Designing an antibody against a 60S ribosomal protein

An arginine at the end of a helix marks this site on a 60S ribosomal protein from Opisthokonta. Nearby, a second helix mixes charged residues with leucines and runs into a proline-rich loop. The binder is an antibody Fv. All structures and binding effects here are predictions from evaluating modelled interfaces, not measurements.

Target: MPKEIRDIKQFIEIARRKDARQARIKKVATKNGKTQTKFKLRCARYLYTLSVDDPDKAEKLQLGLPPGLEVAEITAKSKK

Starting antibody: VH: EVQLVESGGGLVQPGGSLRLSCAASGFTFSDYFMSWVRQAPGKGLEWVSLISKSGSADYADSVKGRFIISRDNSKNTLYLQMNSLRAEDTAVYYCARVAEGDRMDVWGQGTTVTVSS VL: DIQLTQSPSFLSASVGDRVTITCRASQGSAFNRAWYQQKPGKAPKLLIYGDSYLQSGVPSRFSGSGSGTEFKLTISSLQPEDFATYYCQQDDFFSGFTFGQGTRLEIK

Co-folded model of the target and the binder:
């Protein structure tokens, strides 16, 4: 059911589709001690997942998500 | 009231340097990307640079290697260090706040830079 | 390199007219597209973002649309305060921001 996307350009194209409803964004620690950002995009048929290793690109991608898309950021601090 | 106020413009010789400042007020400065946009006399708008919330910078090709964007979140201030200035850098320089959707929703009044012998 | 070409570059119109300004990108689809208004001696003001979303405080006579490499700004009934220069803008995630050359809208 989930489809992994590795190309930021492809992810942007899917995010602009009319059937794209929601994006969820989560920062995940890697084994190297670096942070990876996961973008999960809910469309009509599939859940698309993009993993972005570059935190600068992740910041820029999050800023530019289409305005019609419901965006939620999931953080570790929210477990209370 | 959200405000951006640029300063530091002036007359400078080719090859010289200037540092522009943009003082922000009325919003949480650290939550926003910031940008510089310039406008040469009688010309259109030209994007110059963008800085992320975390300080990551992007530049237009025309200024890459000569200009340095930076921010001091403790002072609510955006900066543009301009080096190796050329006549074609003569413009009004605006700072702008960049909100979600890549929208430049708040602009300063601009500061004028003139590069002339 | 992405270039944005606005048409027309200059437009003379009367109060009450319907006007449309078109912006065409030289390449591909944009991440986001916007329209700005600028009056002489003033900073630009955001009107439309994401092709068709109206910025808060902007009159509803302004609207935007986009398809493919082309996007448009429409003013449904021109008012005296709408005489200004209009700029389109595109964000390409990889190339940064690009502005069109501008359209000057003057009173007939």

Antibody residues are marked HC (heavy chain) or LC (light chain), and unmarked residues are the target's. Numbering is sequential along each chain. Each step mutates the baseline, the best design so far.

Problem: What happens with LC N to D at position 32 (CDR-L1) and LC D to P at position 92 (CDR-L3)?

Solution: Predicted binding is much weaker. In the baseline, LC N32 hydrogen-bonds to the G64 backbone and LC D92 grazes K60. The variant cannot be placed reliably, so a lost hydrogen bond or a proline-distorted loop are only possible causes.

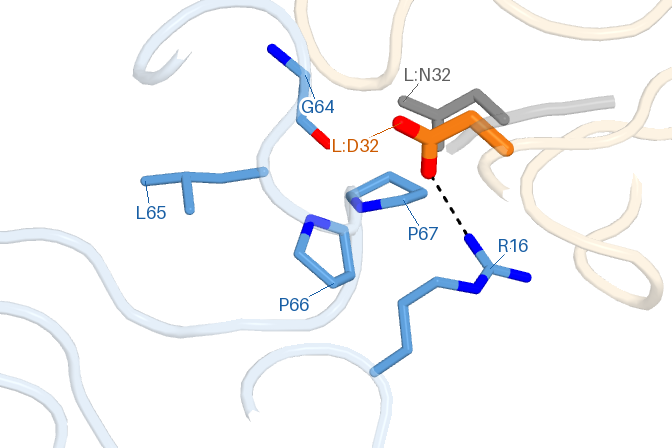
LC N to D at position 32, old side chain gray and new orange, with target R16 and G64 to P67 in blue. Each close-up shows one of several predicted models, with close polar atoms joined by dashes; only those that persist from model to model count as bonds in the text.

Problem: How about LC S to G at position 29 (CDR-L1) with LC S to D at position 95 (CDR-L3)?

Solution: Computed binding goes down. LC S29 only brushes R16, LC S95 has no lasting contact, and the variant's pose is uncertain, so contacts leave this unexplained.

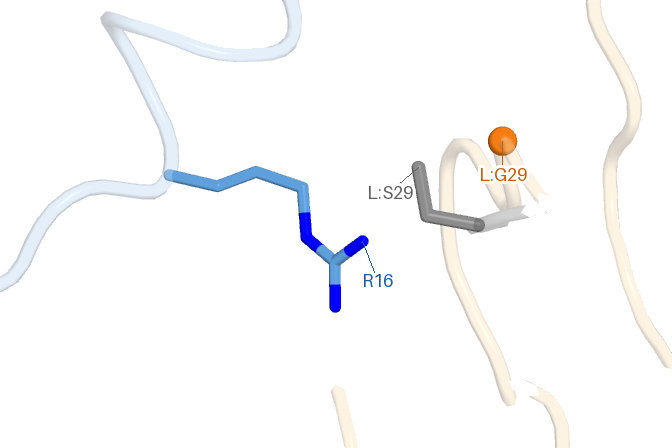
LC S to G at position 29 near R16, overlaid on the baseline pose.

Problem: In CDR-L3, what do LC F to W at position 93 and LC G to Y at position 96 do?

Solution: They are expected to reduce affinity greatly. LC F93 nestles among I8, I12, K57, K60 and L61, spanning both helices, while LC G96 skims K60. No dependable pose emerges; the added bulk may crowd this region.

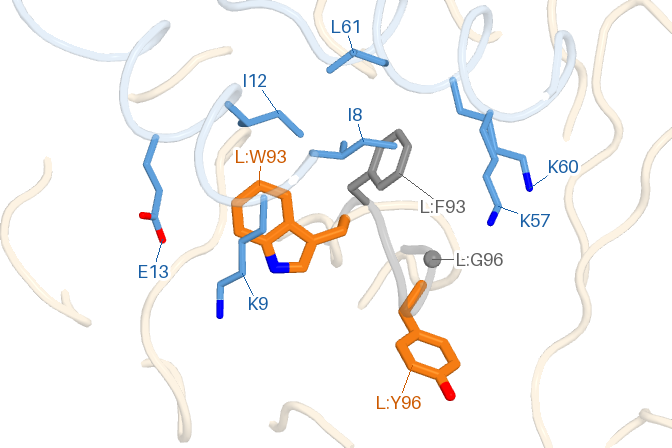
LC F to W at position 93 and G to Y at position 96, with I8, I12, K60 and L61.

Problem: What follows from HC K to F at position 53 (CDR-H2) and LC F to L at position 31 (CDR-L1)?

Solution: This is expected to be a much weaker binder. HC K53 hardly reaches E59, whereas LC F31 rests on I12, L61 and G64. Losing the ring or the positive charge could matter, but the variant's placement is too uncertain to tell.

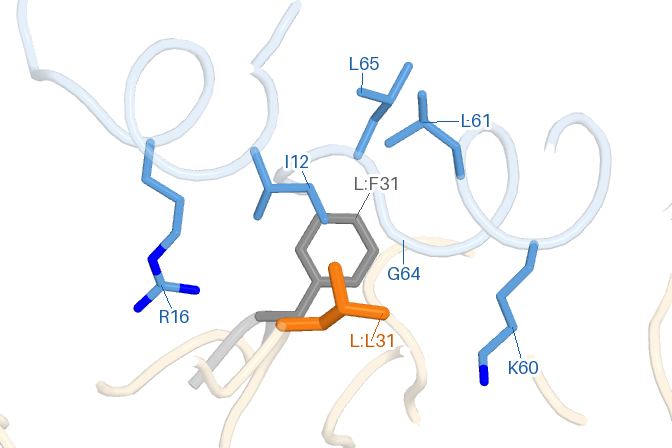
LC F to L at position 31, with I12, L61 and G64.

Problem: What about HC E to K at position 100 (CDR-H3) and LC A to S at position 30 (CDR-L1)?

Solution: Predicted binding is stronger, and both mutations enter the baseline. HC E100 only grazes L63; the lysine also brushes L65, L69 and V71. LC S30 keeps alanine's backbone hydrogen bond to R16, and LC Y53 gains packing on G68. A closer fit along the target loop may help, though neither mutation can be credited alone.

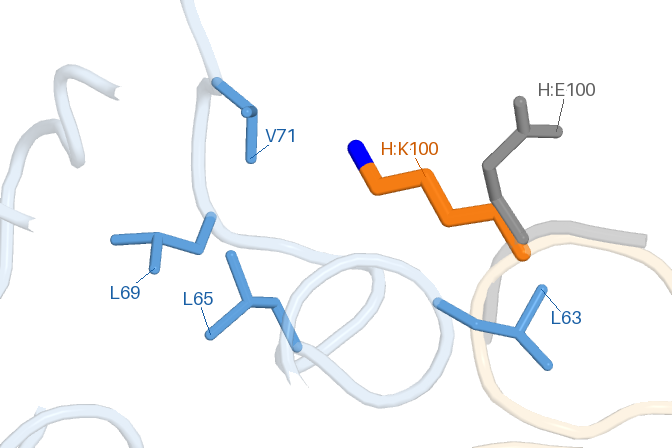
HC E to K at position 100, with L63, L65, L69 and V71.

Problem: How does LC N to D at position 32 fare alone?

Solution: It is computed to be unfavorable. The aspartate trades the hydrogen bond to the G64 backbone for a salt bridge with R16. Asparagine can donate a hydrogen bond to a backbone carbonyl and aspartate cannot, which appears to outweigh the charge pairing.

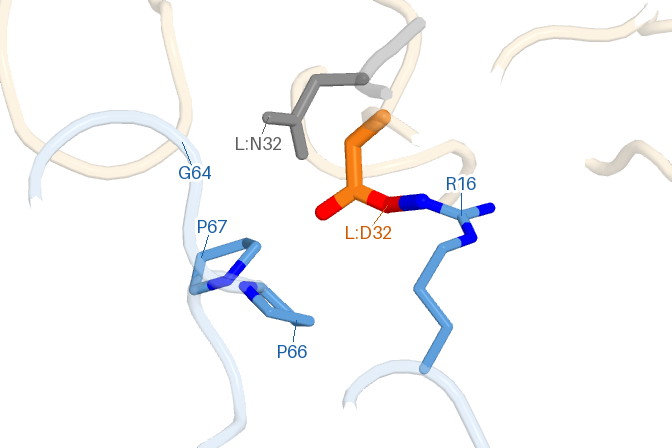
LC N to D at position 32, with R16 and G64.

Problem: What does HC G to N at position 101 do in CDR-H3?

Solution: It is expected to enhance affinity and is carried forward. Glycine offers only a main-chain hydrogen bond with L63. Asparagine keeps it, hydrogen-bonds to the L65 backbone and lies against P67. A small amide probably suits the exposed backbone of this loop.

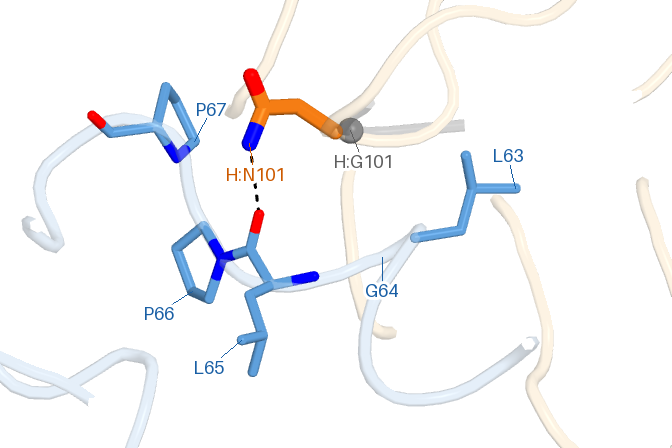
HC G to N at position 101, with L63, L65 and P67.

Problem: What comes of HC F to W at position 33 (CDR-H1) with LC G to P at position 96?

Solution: Predicted binding is weaker. Tryptophan covers E59, K60 and L63 just as phenylalanine does, and LC position 96 has no stable contact either way. LC F31 gains packing on P66 but loses a backbone hydrogen bond to R16, suggesting a shift that either mutation could cause.

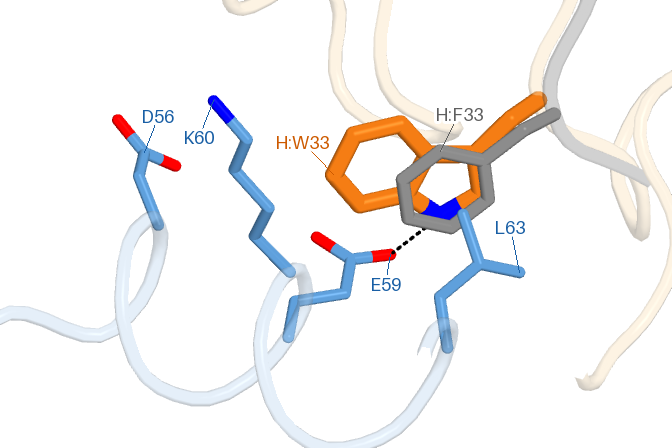
HC F to W at position 33, with E59, K60 and L63.

Problem: How do HC D to E at position 102 (CDR-H3) and LC F to Y at position 31 fare?

Solution: Computed binding is about the same, so the baseline stays. Where aspartate only skims L63 and G64, HC E102 packs against them and shares a main-chain hydrogen bond with L63. LC Y31 keeps its backbone bond to R16 but leaves I12, L61, G64 and L65, and LC D51 loses its salt bridge with R16. Gains and losses may cancel.

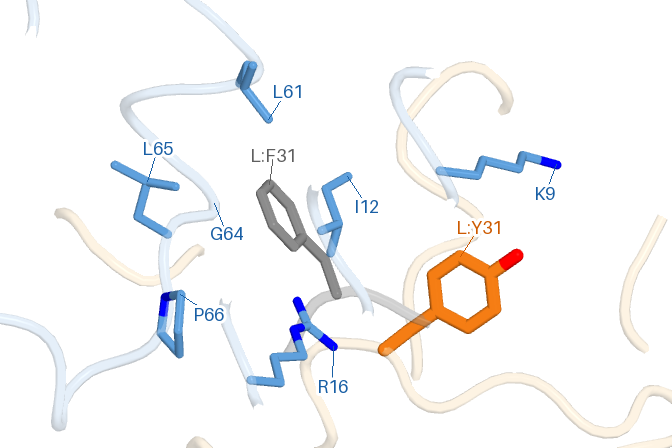
LC F to Y at position 31, with I12, R16, L61 and G64.

Problem: What is the effect of HC S to Y at position 54 (CDR-H2) and HC V to A at position 98 (CDR-H3)?

Solution: Computed binding goes down sharply. Tyrosine replaces serine's hydrogen bond to E59 with packing, while HC position 98 grazes L63 before and after. The lost bond is a plausible cause, despite a new salt bridge from HC K53 to E59, but the mutations are not tested separately.

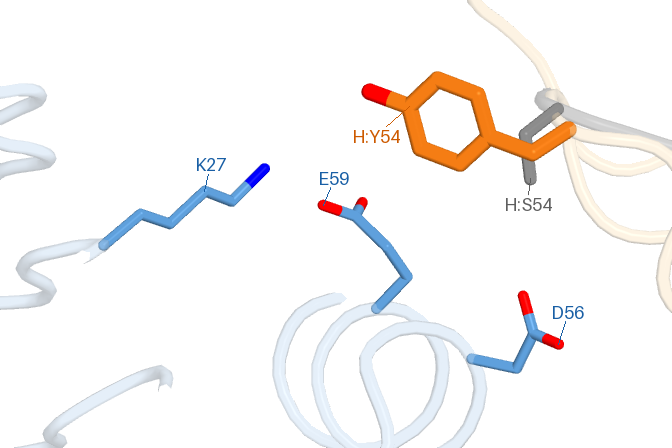
HC S to Y at position 54, with K27, D56 and E59.

Problem: What about HC S to K at position 56 (CDR-H2) and LC S to V at position 30?

Solution: Predicted affinity hardly moves, and neither is kept. HC K56 still lies against D56 but lacks serine's hydrogen bond to it. LC V30 retains the backbone bond to R16 and adds packing on K9, I12 and E13, perhaps compensating.

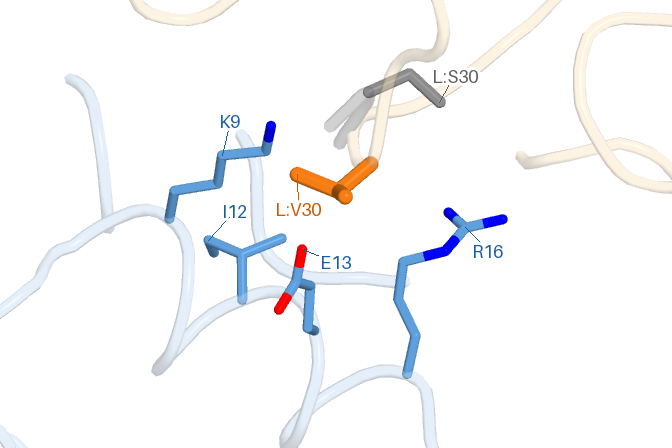
LC S to V at position 30, with K9, I12, E13 and R16.

Problem: What does LC N to D at position 32 do on the present baseline?

Solution: It is again expected to reduce affinity. The G64 hydrogen bond disappears, and aspartate merely brushes R16 and G64 to P67. That bond is lost with or without a salt bridge in exchange, strengthening the inference that the amide matters.

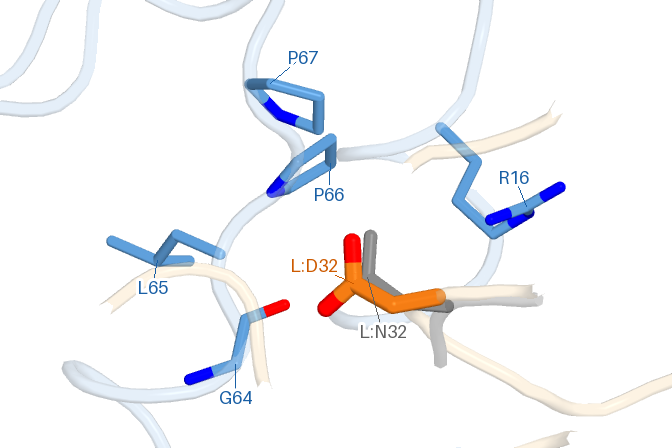
LC N to D at position 32, with R16 and G64 to P67.

Problem: How does HC A to S at position 99 (CDR-H3) fare?

Solution: It is computed to be roughly neutral and is not kept. Both residues scarcely reach L63, so the hydroxyl apparently finds no partner on the target.

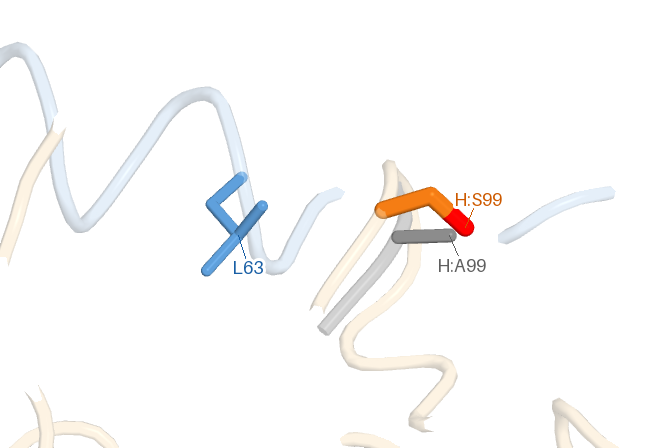
HC A to S at position 99, beside L63.

Problem: What follows from LC D to E at position 51 (CDR-L2) and LC D to S at position 91 (CDR-L3)?

Solution: Computed binding goes up, and both join the baseline. The salt bridge from LC D51 to R16 is lost, and neither new residue holds a steady target contact. The contacts do not explain the gain.

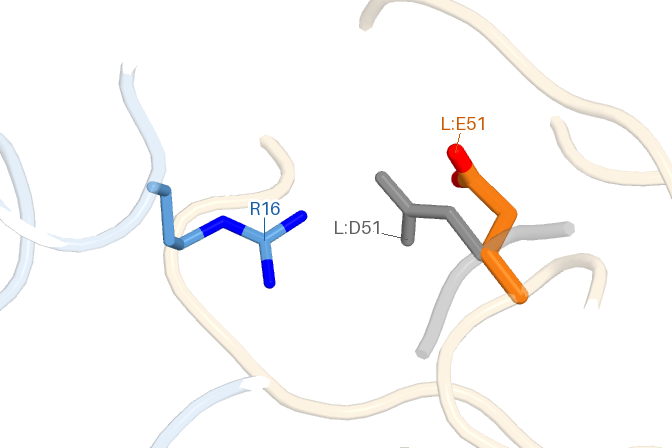
LC D to E at position 51, with R16.

Problem: What do HC D to S at position 102 and LC F to M at position 31 do?

Solution: Predicted binding is essentially unchanged, and the baseline stands. HC S102 preserves a main-chain hydrogen bond with L63, which needs no particular side chain. LC F31 by now makes only a backbone bond to R16, and methionine exchanges it for packing on I12, L61 and G64, possibly an even trade. HC K53 also gains a backbone bond to E59, and HC V98 settles against L63.

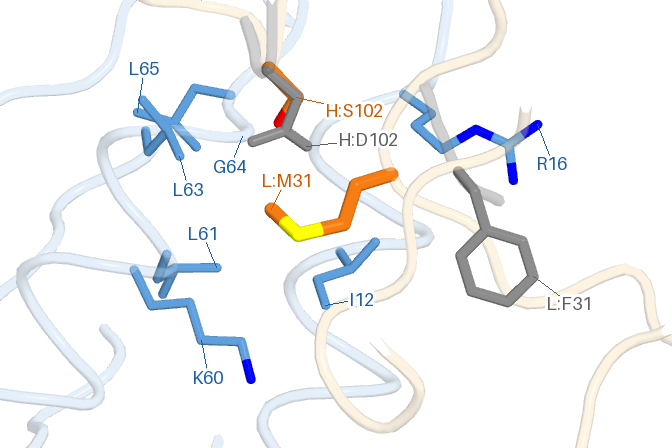
LC F to M at position 31 and HC D to S at position 102, with I12, L61, L63 and G64.

Problem: What happens with LC F to I at position 93?

Solution: Expected affinity stays about level, so phenylalanine remains. Isoleucine loses I12 but keeps I8, K57, K60, L61 and the backbone hydrogen bond to K60. Elsewhere, HC D102 loses its bond with L63, HC S54 gains a backbone bond to E59, and LC Y53 gains packing on G68. A smaller hydrophobic side chain seems sufficient here.

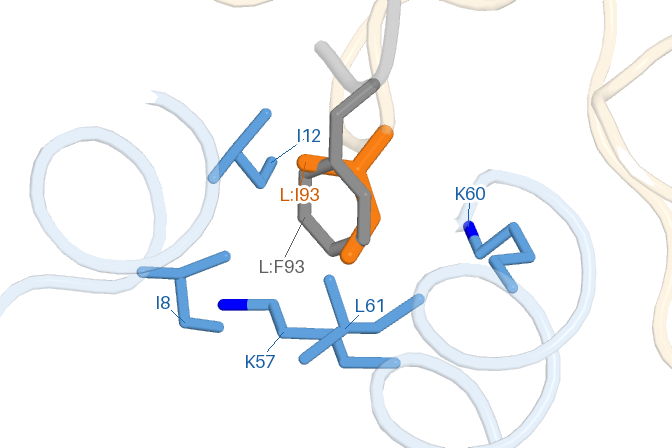
LC F to I at position 93, with I8, I12, K57, K60 and L61.

The best design is the baseline from step 14, expected to be a much stronger binder than the start, with a confidently modelled interface. Its new residues are HC K100, HC N101, LC S30, LC E51 and LC S91.

Final antibody: VH: EVQLVESGGGLVQPGGSLRLSCAASGFTFSDYFMSWVRQAPGKGLEWVSLISKSGSADYADSVKGRFIISRDNSKNTLYLQMNSLRAEDTAVYYCARVAKNDRMDVWGQGTTVTVSS VL: DIQLTQSPSFLSASVGDRVTITCRASQGSSFNRAWYQQKPGKAPKLLIYGESYLQSGVPSRFSGSGSGTEFKLTISSLQPEDFATYYCQQSDFFSGFTFGQGTRLEIK

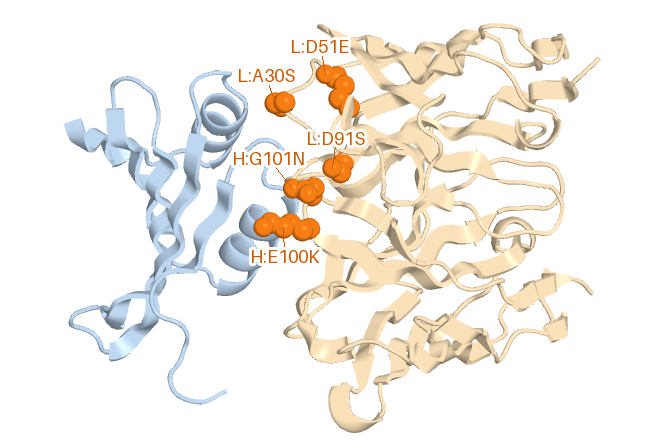
The final complex, target pale blue and antibody pale orange, with mutated side chains as orange spheres.

The predictions favor amides that hydrogen-bond to the target backbone: LC N32 at G64 and HC N101 at L65, each supported by a single-mutation comparison. Around them, the favored design has LC Y49 and LC Y53 against P67, HC F33 on the second helix, the small hydroxyls of HC S52 and HC S54 at E59, and HC D58 paired with K60. Between the helices, either phenylalanine or isoleucine suits LC position 93. HC K100 with LC S30, and LC E51 with LC S91, are supported only as pairs.

A salt bridge to R16 appears dispensable, and the predictions argue against aspartate at LC position 32. With less certainty, because these mutations come in pairs, they also discourage extra bulk at HC positions 33 and 54, and larger rings or proline in CDR-L3.